# Antibody Fv variants against an Acidobacteriota DUF4160 protein

The target was a DUF4160 domain-containing protein from unclassified Acidobacteriota.

Target sequence: MPTFVRRGGFEIRIYTLDHPPPHVHVFKAGAILKVDLSTCLVTEIAGDISDRNVRRAERLVAAHAEGLRQEWETLHGQE

Starting Fv, with heavy (HC) and light (LC) chains each numbered sequentially: VH: EVQLVQSGAEVKKPGASVKVSCKASGFDIDLHAVHWVRQRPGQGLEWIGWIKPRNGRTMFDPKFQGKARITVDASISTAYLELSRLRSDDTAVYYCSRQTYRYWGQGTLVTVSS VL: AVVMTQTPLSLPVTLGQPASISCKSSQSPLKQNPFFSLNWFQQRPGQSPKRLIYLEPYLNSGVPDRFSGSGSGTDFTLKISRVEAEDLGVYYCWQRFNYRTTFGQGTKLEIK

Here is the predicted structure of the unmutated complex.
């Protein structure tokens, strides 16, 4: 699972074997967040993470959204 | 400190409804799904469903579809479980928990008897 | 629907000895999705469930290191290296699949 953004202890990854709707996984310490690429909002959390870091993860995804959407399409585009 | 505080015990007759509250503090309820779980006397844990307060979306175990309703009032950081058409086998302790299940409410005993 | 089967349902133990609880999922998590990771609760008599292990193998804060989780695919194990009196109670495995939570039936750990 390639890492597309690495910043401030956050890592944004896209699974190569995954399903729509378009999303990314954000890793911070031992927590994992599923973030929808159309809204840039967290839809699922696993592990422990502070509310502040949830919001930081959303902002980071939003800041890179266009590039991440393009990478999603490259990995999961129409077949 | 994260806390989930539930409403007090309820005694109901068959056919009635009950509404249990779960007040959250120490976190923004809009960022976390709230789950409801029940435990009948001497039995294991049964997942009822969850709500995502941010968009109001819910999901239920099929056994509770049409029987349970989960709502949230984000202005007072409170989630609710409503059960309708109560039967004696709905007698249980009902728990709320935040997603990932690190934090649990103290439980609410609902007793259904004639 | 996913079923999680725990074995045994009752586990009599001697204090100071090891204990092992098995959990088997009816669904194979062939994808490496972190949200399918196995988790464990401990419930002492009269108390709310307590998270013990999450996103296997991580121990929740304050859980003694005599507890460990292992497993892969559909087969998982909770081990207690040396059982203490405070470990008595019921242990549940659980897994999240398709946004739903499924619990095992529970394993009661009790004194022989």
């Amino acid at each position: 699972m390639p890492t597309f953004v690495r910043r401030g202890g956050f890592e944004i990854r896209i699974y190569t074997l995954d399903h729509p709707p378009p999303h990314v996984h954000v890793f911070k310490a031992g927590a994992i967040l599923k973030v929808d690429l159309s809204t840039c909002l967290v839809t699922e959390i696993a592990g422990d993470i502070s509310d502040r870091n949830v919001r930081r993860a959303e902002r980071l995804v939003a800041a890179h959204a266009e590039g991440l959407r393009q990478e999603w399409e490259t990995l999961h585009g129409q077949e | 400190e994260v806390q989930l505080v539930q409403s007090g015990a309820e005694v109901k007759k068959p056919g009635a409804s009950v509404k249990v509250s779960c007040k959250a503090s120490g976190f923004d309820i809009d960022l976390h799904a709230v789950h409801w779980v029940r435990q009948r006397p001497g039995q294991g844990l049964e997942w009822i469903g969850w709500i995502k307060p941010r968009n109001g979306r819910t999901m239920f175990d099929p056994k509770f579809q049409g029987k349970a309703r989960i709502t949230v009032d984000a202005s007072i950081s409170t989630a609710y479980l409503e059960l309708s058409r109560l039967r004696s086998d709905d007698t249980a302790v009902y728990y709320c928990s935040r997603q990932t299940y690190r934090y649990w409410g103290q439980g609410t005993l609902v007793t259904v008897s004639s | 629907a996913v079923v999680m089967t725990q074995t045994p349902l009752s586990l009599p133990v001697t204090l100071g000895q090891p204990a092992s609880i098995s959990c088997k999922s009816s669904q194979s998590p062939l994808k490496q999705n972190p949200f399918f990771s196995l988790n464990w609760f401990q419930q002492r008599p009269g108390q709310s469930p307590k998270r013990l292990i999450y996103l296997e193998p991580y121990l929740n804060s304050g859980v003694p290191d005599r507890f460990s989780g292992s497993g892969s695919g559909t087969d998982f194990t909770l081990k207690i290296s040396r059982v203490e009196a405070e470990d008595l109670g019921v242990y549940y495995c659980w897994q999240r699949f398709n946004y739903r939570t499924t619990f095992g039936q529970g394993t009661k750990l009790e004194i022989k």

All structures and binding effects described here were computed, not measured.

## HC D30→N/H32→R, LC F35→M

Predicted binding dropped with these mutations, so the starting design remained the current lead. Replacing HC H32 with arginine turned a hydrogen bond to target D51 into a salt bridge and added one to the target I49 backbone. LC M35 kept most of the phenylalanine's packing, trading target I45 for L33, while HC position 30 made no steady contact either way. These contacts did not explain the drop.

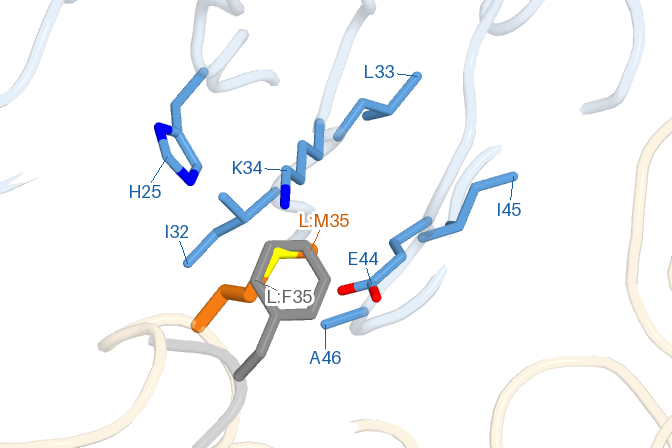
LC F35→M near target H25, I32 and K34, with the old side chain gray, the new one orange and target residues blue. These views use one predicted model apiece and draw its polar contacts as dashes; the text follows the consensus of the predictions, so the two can differ.

## HC D28→T, LC P34→S/Y54→D

Grafting these onto the current lead greatly loosened its predicted grip, and no reliable pose emerged. HC D28 had formed a salt bridge with target R55, which threonine cannot do. LC P34 had rested against target Y15 and I32, and framework LC Y54 against G47. Any of the three changes could have been responsible.

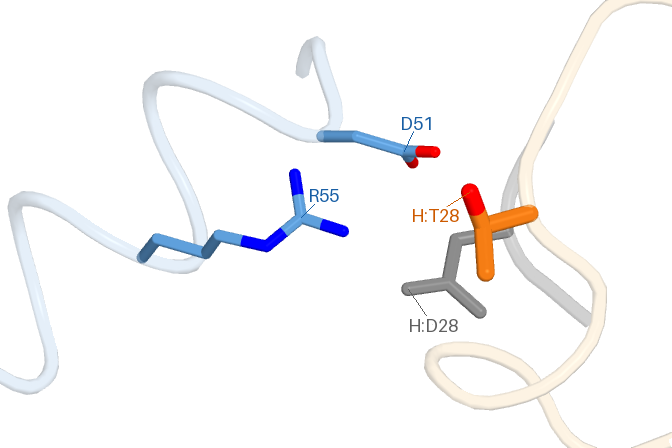
HC D28→T, laid onto the earlier pose, near target D51 and R55.

## HC K52→L, LC P29→F/L30→S

Under these mutations, computed affinity moved upward, and the variant became the current lead. HC K52, in CDR-H2, had hydrogen-bonded to the target T43 backbone, whereas leucine only grazed V42 and T43. Neither LC position held a steady contact before or after. HC Q99 gained a hydrogen bond to the target I45 backbone, but no single mutation could be credited.

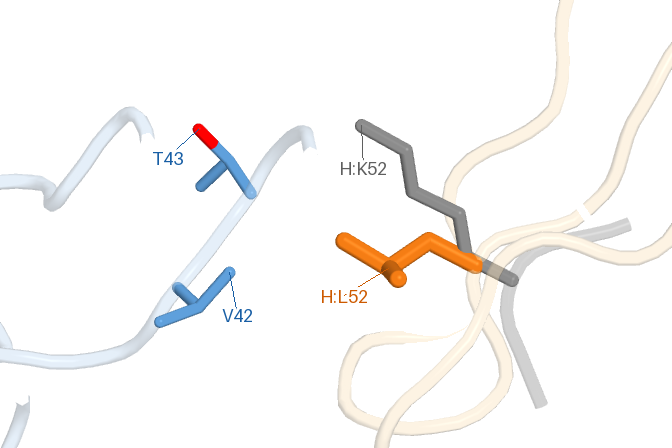
HC K52→L beside target V42 and T43.

## HC Q99→D

The complex bearing this CDR-H3 mutation was predicted to be tighter, and it was carried forward. Aspartate still packed against target I45 but lacked the glutamine's hydrogen bond. Next door, HC T100 exchanged packing on target I45 for a hydrogen bond to the G47 backbone. The shorter side chain may have let the loop settle more favorably.

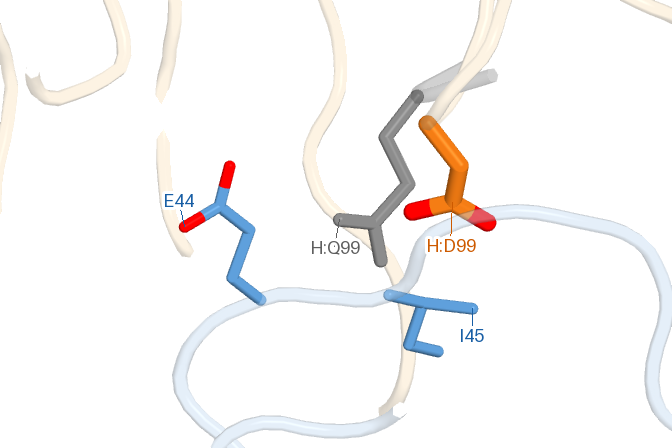
HC Q99→D beside target E44 and I45.

## HC L31→N, LC L55→I/Y99→F

According to the prediction, this variant was far worse at holding the target, and it could not be placed with confidence. HC L31 had lain against target D51, V54 and R55, a helical surface that polar asparagine may cover poorly. LC L55 had touched target A46 and LC Y99 had touched E44. Their replacements were conservative but could not be cleared of blame.

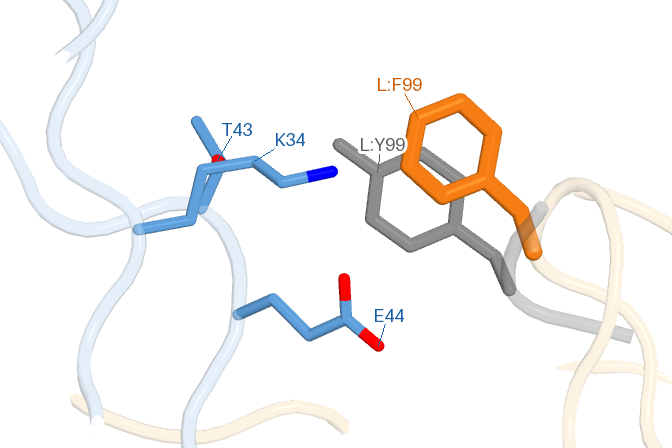
LC Y99→F, laid onto the earlier pose, near target K34, T43 and E44.

## HC H32→R/A33→I/T100→D

Adding these was expected to tighten binding, and all three entered the current lead. HC R32 again bridged to target D51 and bonded to the I49 backbone. HC I33 covered target T43, E44 and I45, where alanine had made no steady contact. HC D100 kept the threonine's contacts with target A46 and G47 and added a backbone-to-backbone hydrogen bond with I45. Fuller coverage of this strand plausibly helped, though the contributions were not separated.

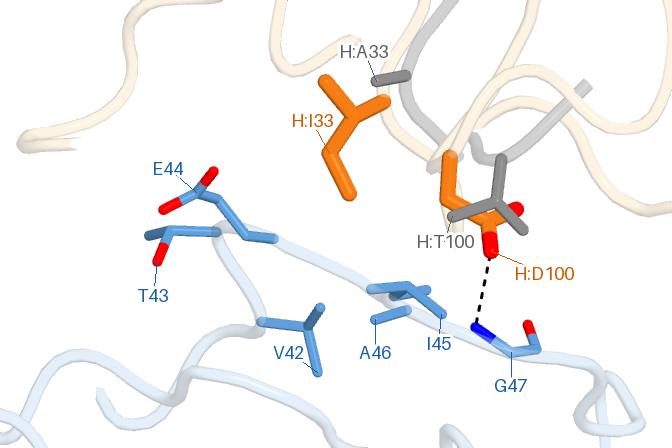
HC T100→D and A33→I along target V42 to G47.

## HC L31→Q/R102→Q, LC Y54→R

Modelled binding fell with these mutations. HC Q31 lost the leucine's nonpolar contact with target V54, HC Q102 gave up a salt bridge to target D48, and LC R54 no longer lay against target G47. LC L55 also came away from target I32 and A46. The accumulated losses probably outweighed new contacts at target L41.

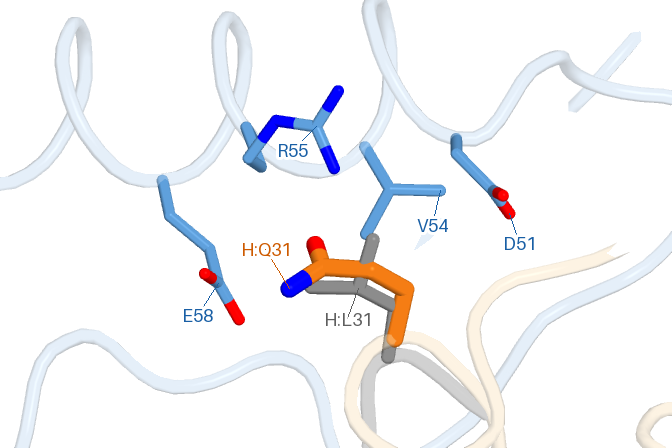
HC L31→Q near target D51, V54, R55 and E58.

## HC R102→N, LC R96→G/Y99→G

Introducing these left the predicted grip about unchanged, so the current lead stayed. HC N102 replaced the salt bridge to target D48 with a hydrogen bond. The CDR-L3 glycines removed LC R96's salt bridge to target E44 and nearly all of LC Y99's packing on target H19, K34, T43 and E44. These contacts apparently were dispensable, or their loss was offset.

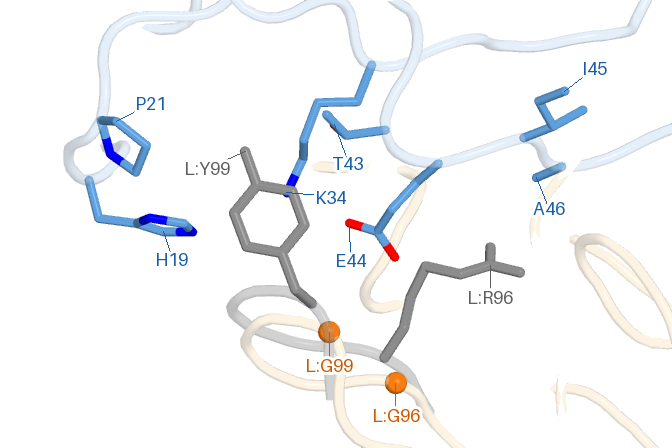
LC Y99→G and R96→G near target H19, K34, T43 and E44.

## HC R32→G/R102→Y, LC F36→L

Computed affinity moved sharply downward here, with no trustworthy pose. Glycine removed the HC R32 side chain that had engaged target I49 and D51. HC Y102 could not form a salt bridge with target D48, and LC F36's ring had touched target H19. Since asparagine had been tolerated at HC 102, lost charge there seemed an insufficient explanation.

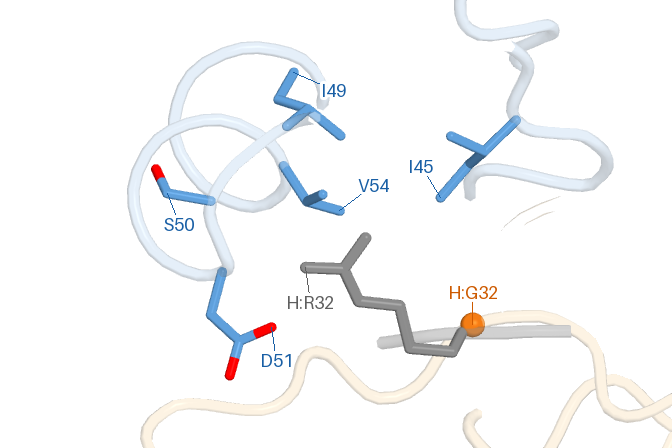
HC R32→G, laid onto the earlier pose, near target I49 and D51.

## LC F35→L

The complex carrying this CDR-L1 mutation was predicted to be about as tight as before, and it was not adopted. Leucine kept the packing on target H25, I32 and K34 but lost E44 and A46. A smaller hydrophobic side chain seemed sufficient here.

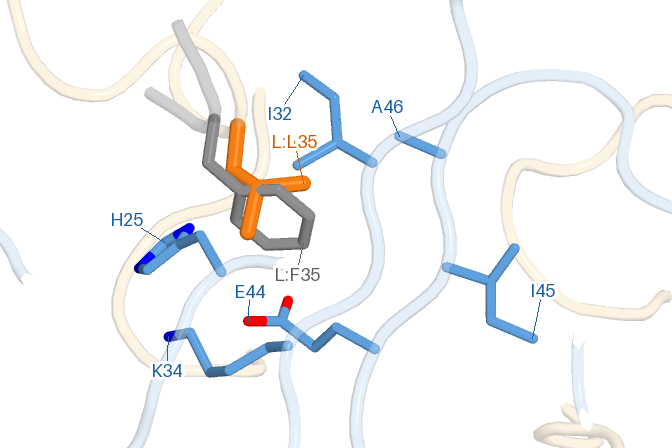
LC F35→L against target H25, I32 and K34.

## HC D28→N/I33→T/D99→N

The prediction made this variant much worse at holding the target. HC N28 kept its backbone hydrogen bond to target D51 but lost the R55 salt bridge. HC T33 and N99 merely brushed the target T43 to I45 stretch that their predecessors had packed against, and HC D100 lost hold of target A46 and G47. Both the missing charge pair and the looser strand contact may have mattered.

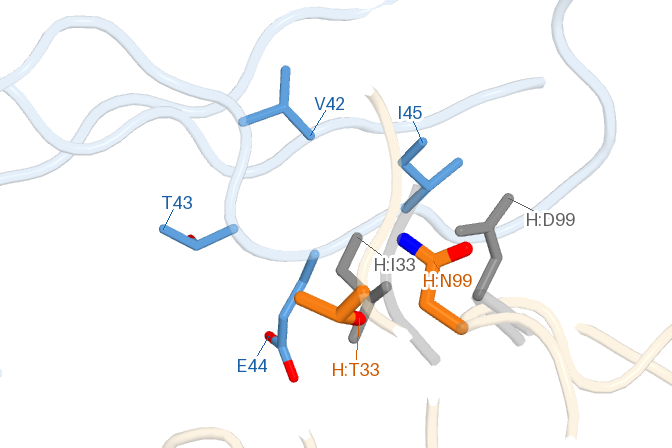
HC I33→T and D99→N along target V42 to I45.

## HC D100→V

This single mutation was expected to weaken binding greatly. Valine kept the backbone pairing with target I45 and packed on I45 and A46, but the hydrogen bond to the G47 backbone disappeared. Framework LC R51 also lost its salt bridge to target D48. Aspartate and threonine had both bonded to target G47, suggesting that this position needed a polar group more than extra hydrophobic contact.

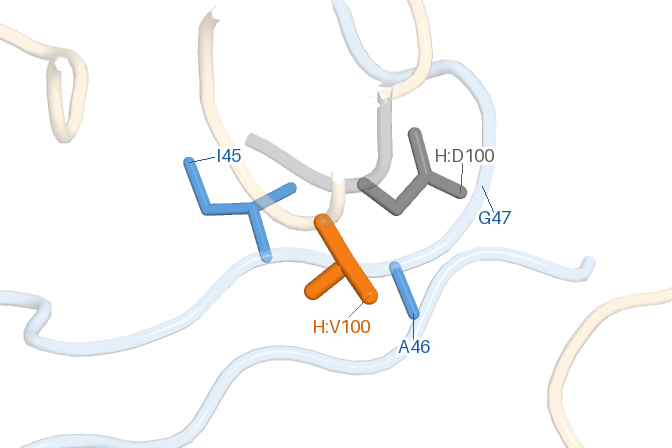
HC D100→V beside target I45, A46 and G47.

## HC R57→I/R102→K, LC P34→L

Predicted binding stayed about level with these mutations, and the current lead was kept. HC K102 preserved the salt bridge to target D48, as its charge would suggest. HC R57 had only skimmed target T43, so isoleucine had little to lose. LC L34 kept the proline's contact with target I32 but not F27.

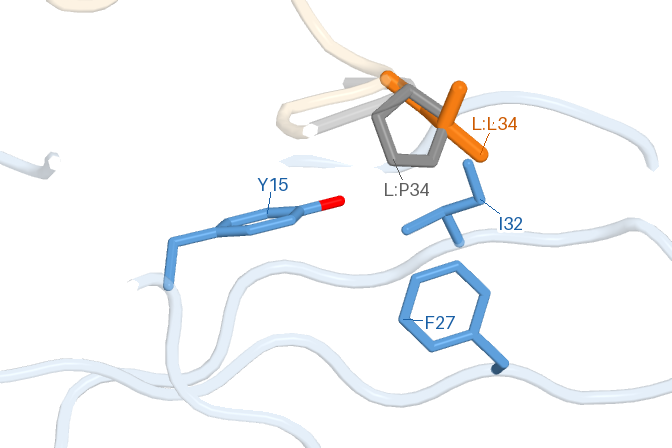
LC P34→L near target Y15, F27 and I32.

## HC D99→P, LC R96→L/F97→V

Placing these on the current lead loosened its modelled grip. HC P99 still touched target I45, but HC I33 slipped off E44 and I45. LC L96 lost the salt bridge to target E44, and LC V97 lost the phenylalanine's contact with H19. Because glycine had been tolerated at LC 96, the other changes were likelier causes.

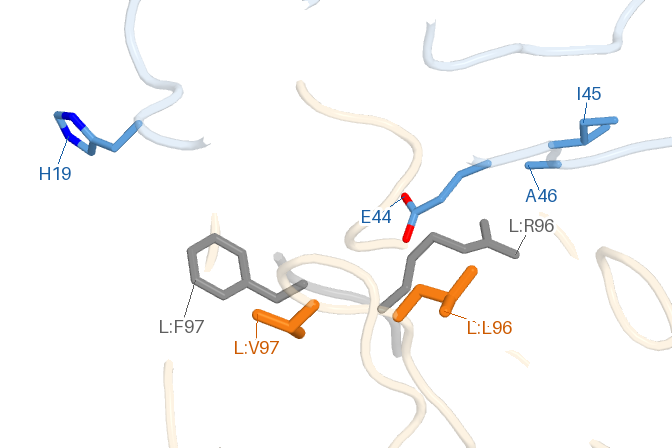
LC R96→L and F97→V near target H19 and E44.

## HC R54→N/D99→E, LC Y99→E

With these mutations, predicted affinity declined. HC N54 exchanged packing on target L41 and a salt bridge to E58 for a hydrogen bond to the V42 backbone. HC E99 still touched target I45, but HC I33 lost T43 and I45. LC E99 put a negative charge beside target E44, where repulsion may have cost more than simply removing the tyrosine had.

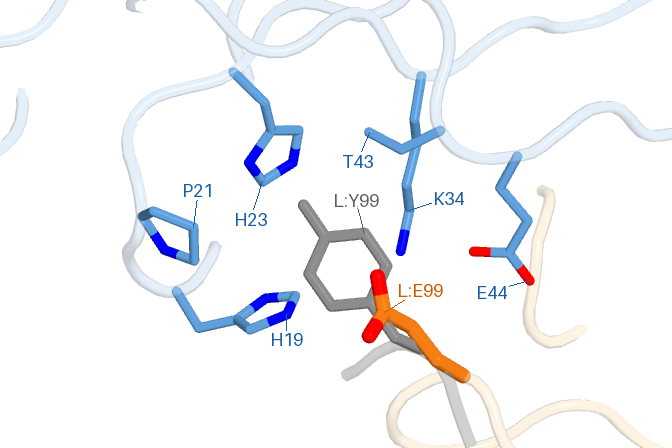
LC Y99→E near target H19, K34 and E44.

## The resulting design

The best design carried HC H32→R/A33→I/K52→L/Q99→D/T100→D and LC P29→F/L30→S. It was predicted to bind far better than the starting Fv, with a confidently modelled interface.

Final sequence: VH: EVQLVQSGAEVKKPGASVKVSCKASGFDIDLRIVHWVRQRPGQGLEWIGWILPRNGRTMFDPKFQGKARITVDASISTAYLELSRLRSDDTAVYYCSRDDYRYWGQGTLVTVSS VL: AVVMTQTPLSLPVTLGQPASISCKSSQSFSKQNPFFSLNWFQQRPGQSPKRLIYLEPYLNSGVPDRFSGSGSGTDFTLKISRVEAEDLGVYYCWQRFNYRTTFGQGTKLEIK

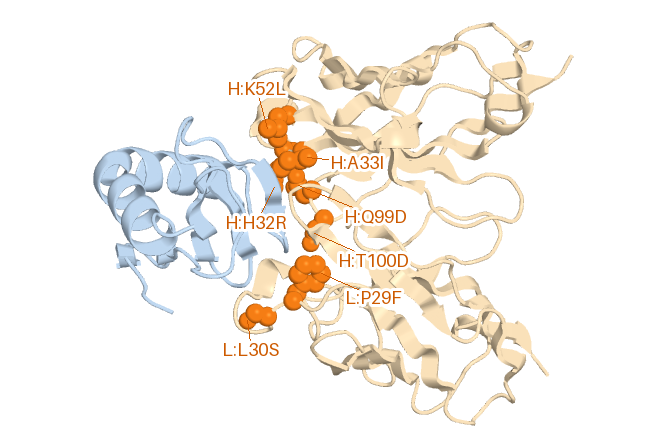
The final complex, with the target pale blue, the binder pale orange and side chains that differ from the start as orange spheres.

## What the predictions favored

The predictions favored close heavy-chain contact with target T43 to G47. The clearest evidence came from single mutations: aspartate beat glutamine at HC 99 and far outperformed valine at HC 100. Hydrophobic HC I33 covered the same stretch.

On the target helix, the favored arrangement paired HC D28 with R55, HC R32 with D51 and HC R54 with E58, while HC L31 covered V54. Support for these positions and HC I33 came only from combined mutations.

LC 35 accepted phenylalanine or leucine against target H25, I32 and K34. HC 102 tolerated arginine, lysine or asparagine facing target D48, and LC 96 and 99 tolerated glycine in one combination.

The best-supported change to avoid was replacing polar HC D100 with a hydrophobic residue like valine. More tentatively, the predictions disfavored neutralizing HC D28, making HC 31 or 33 polar, stripping HC R32 or placing an acid beside target E44 at LC 99.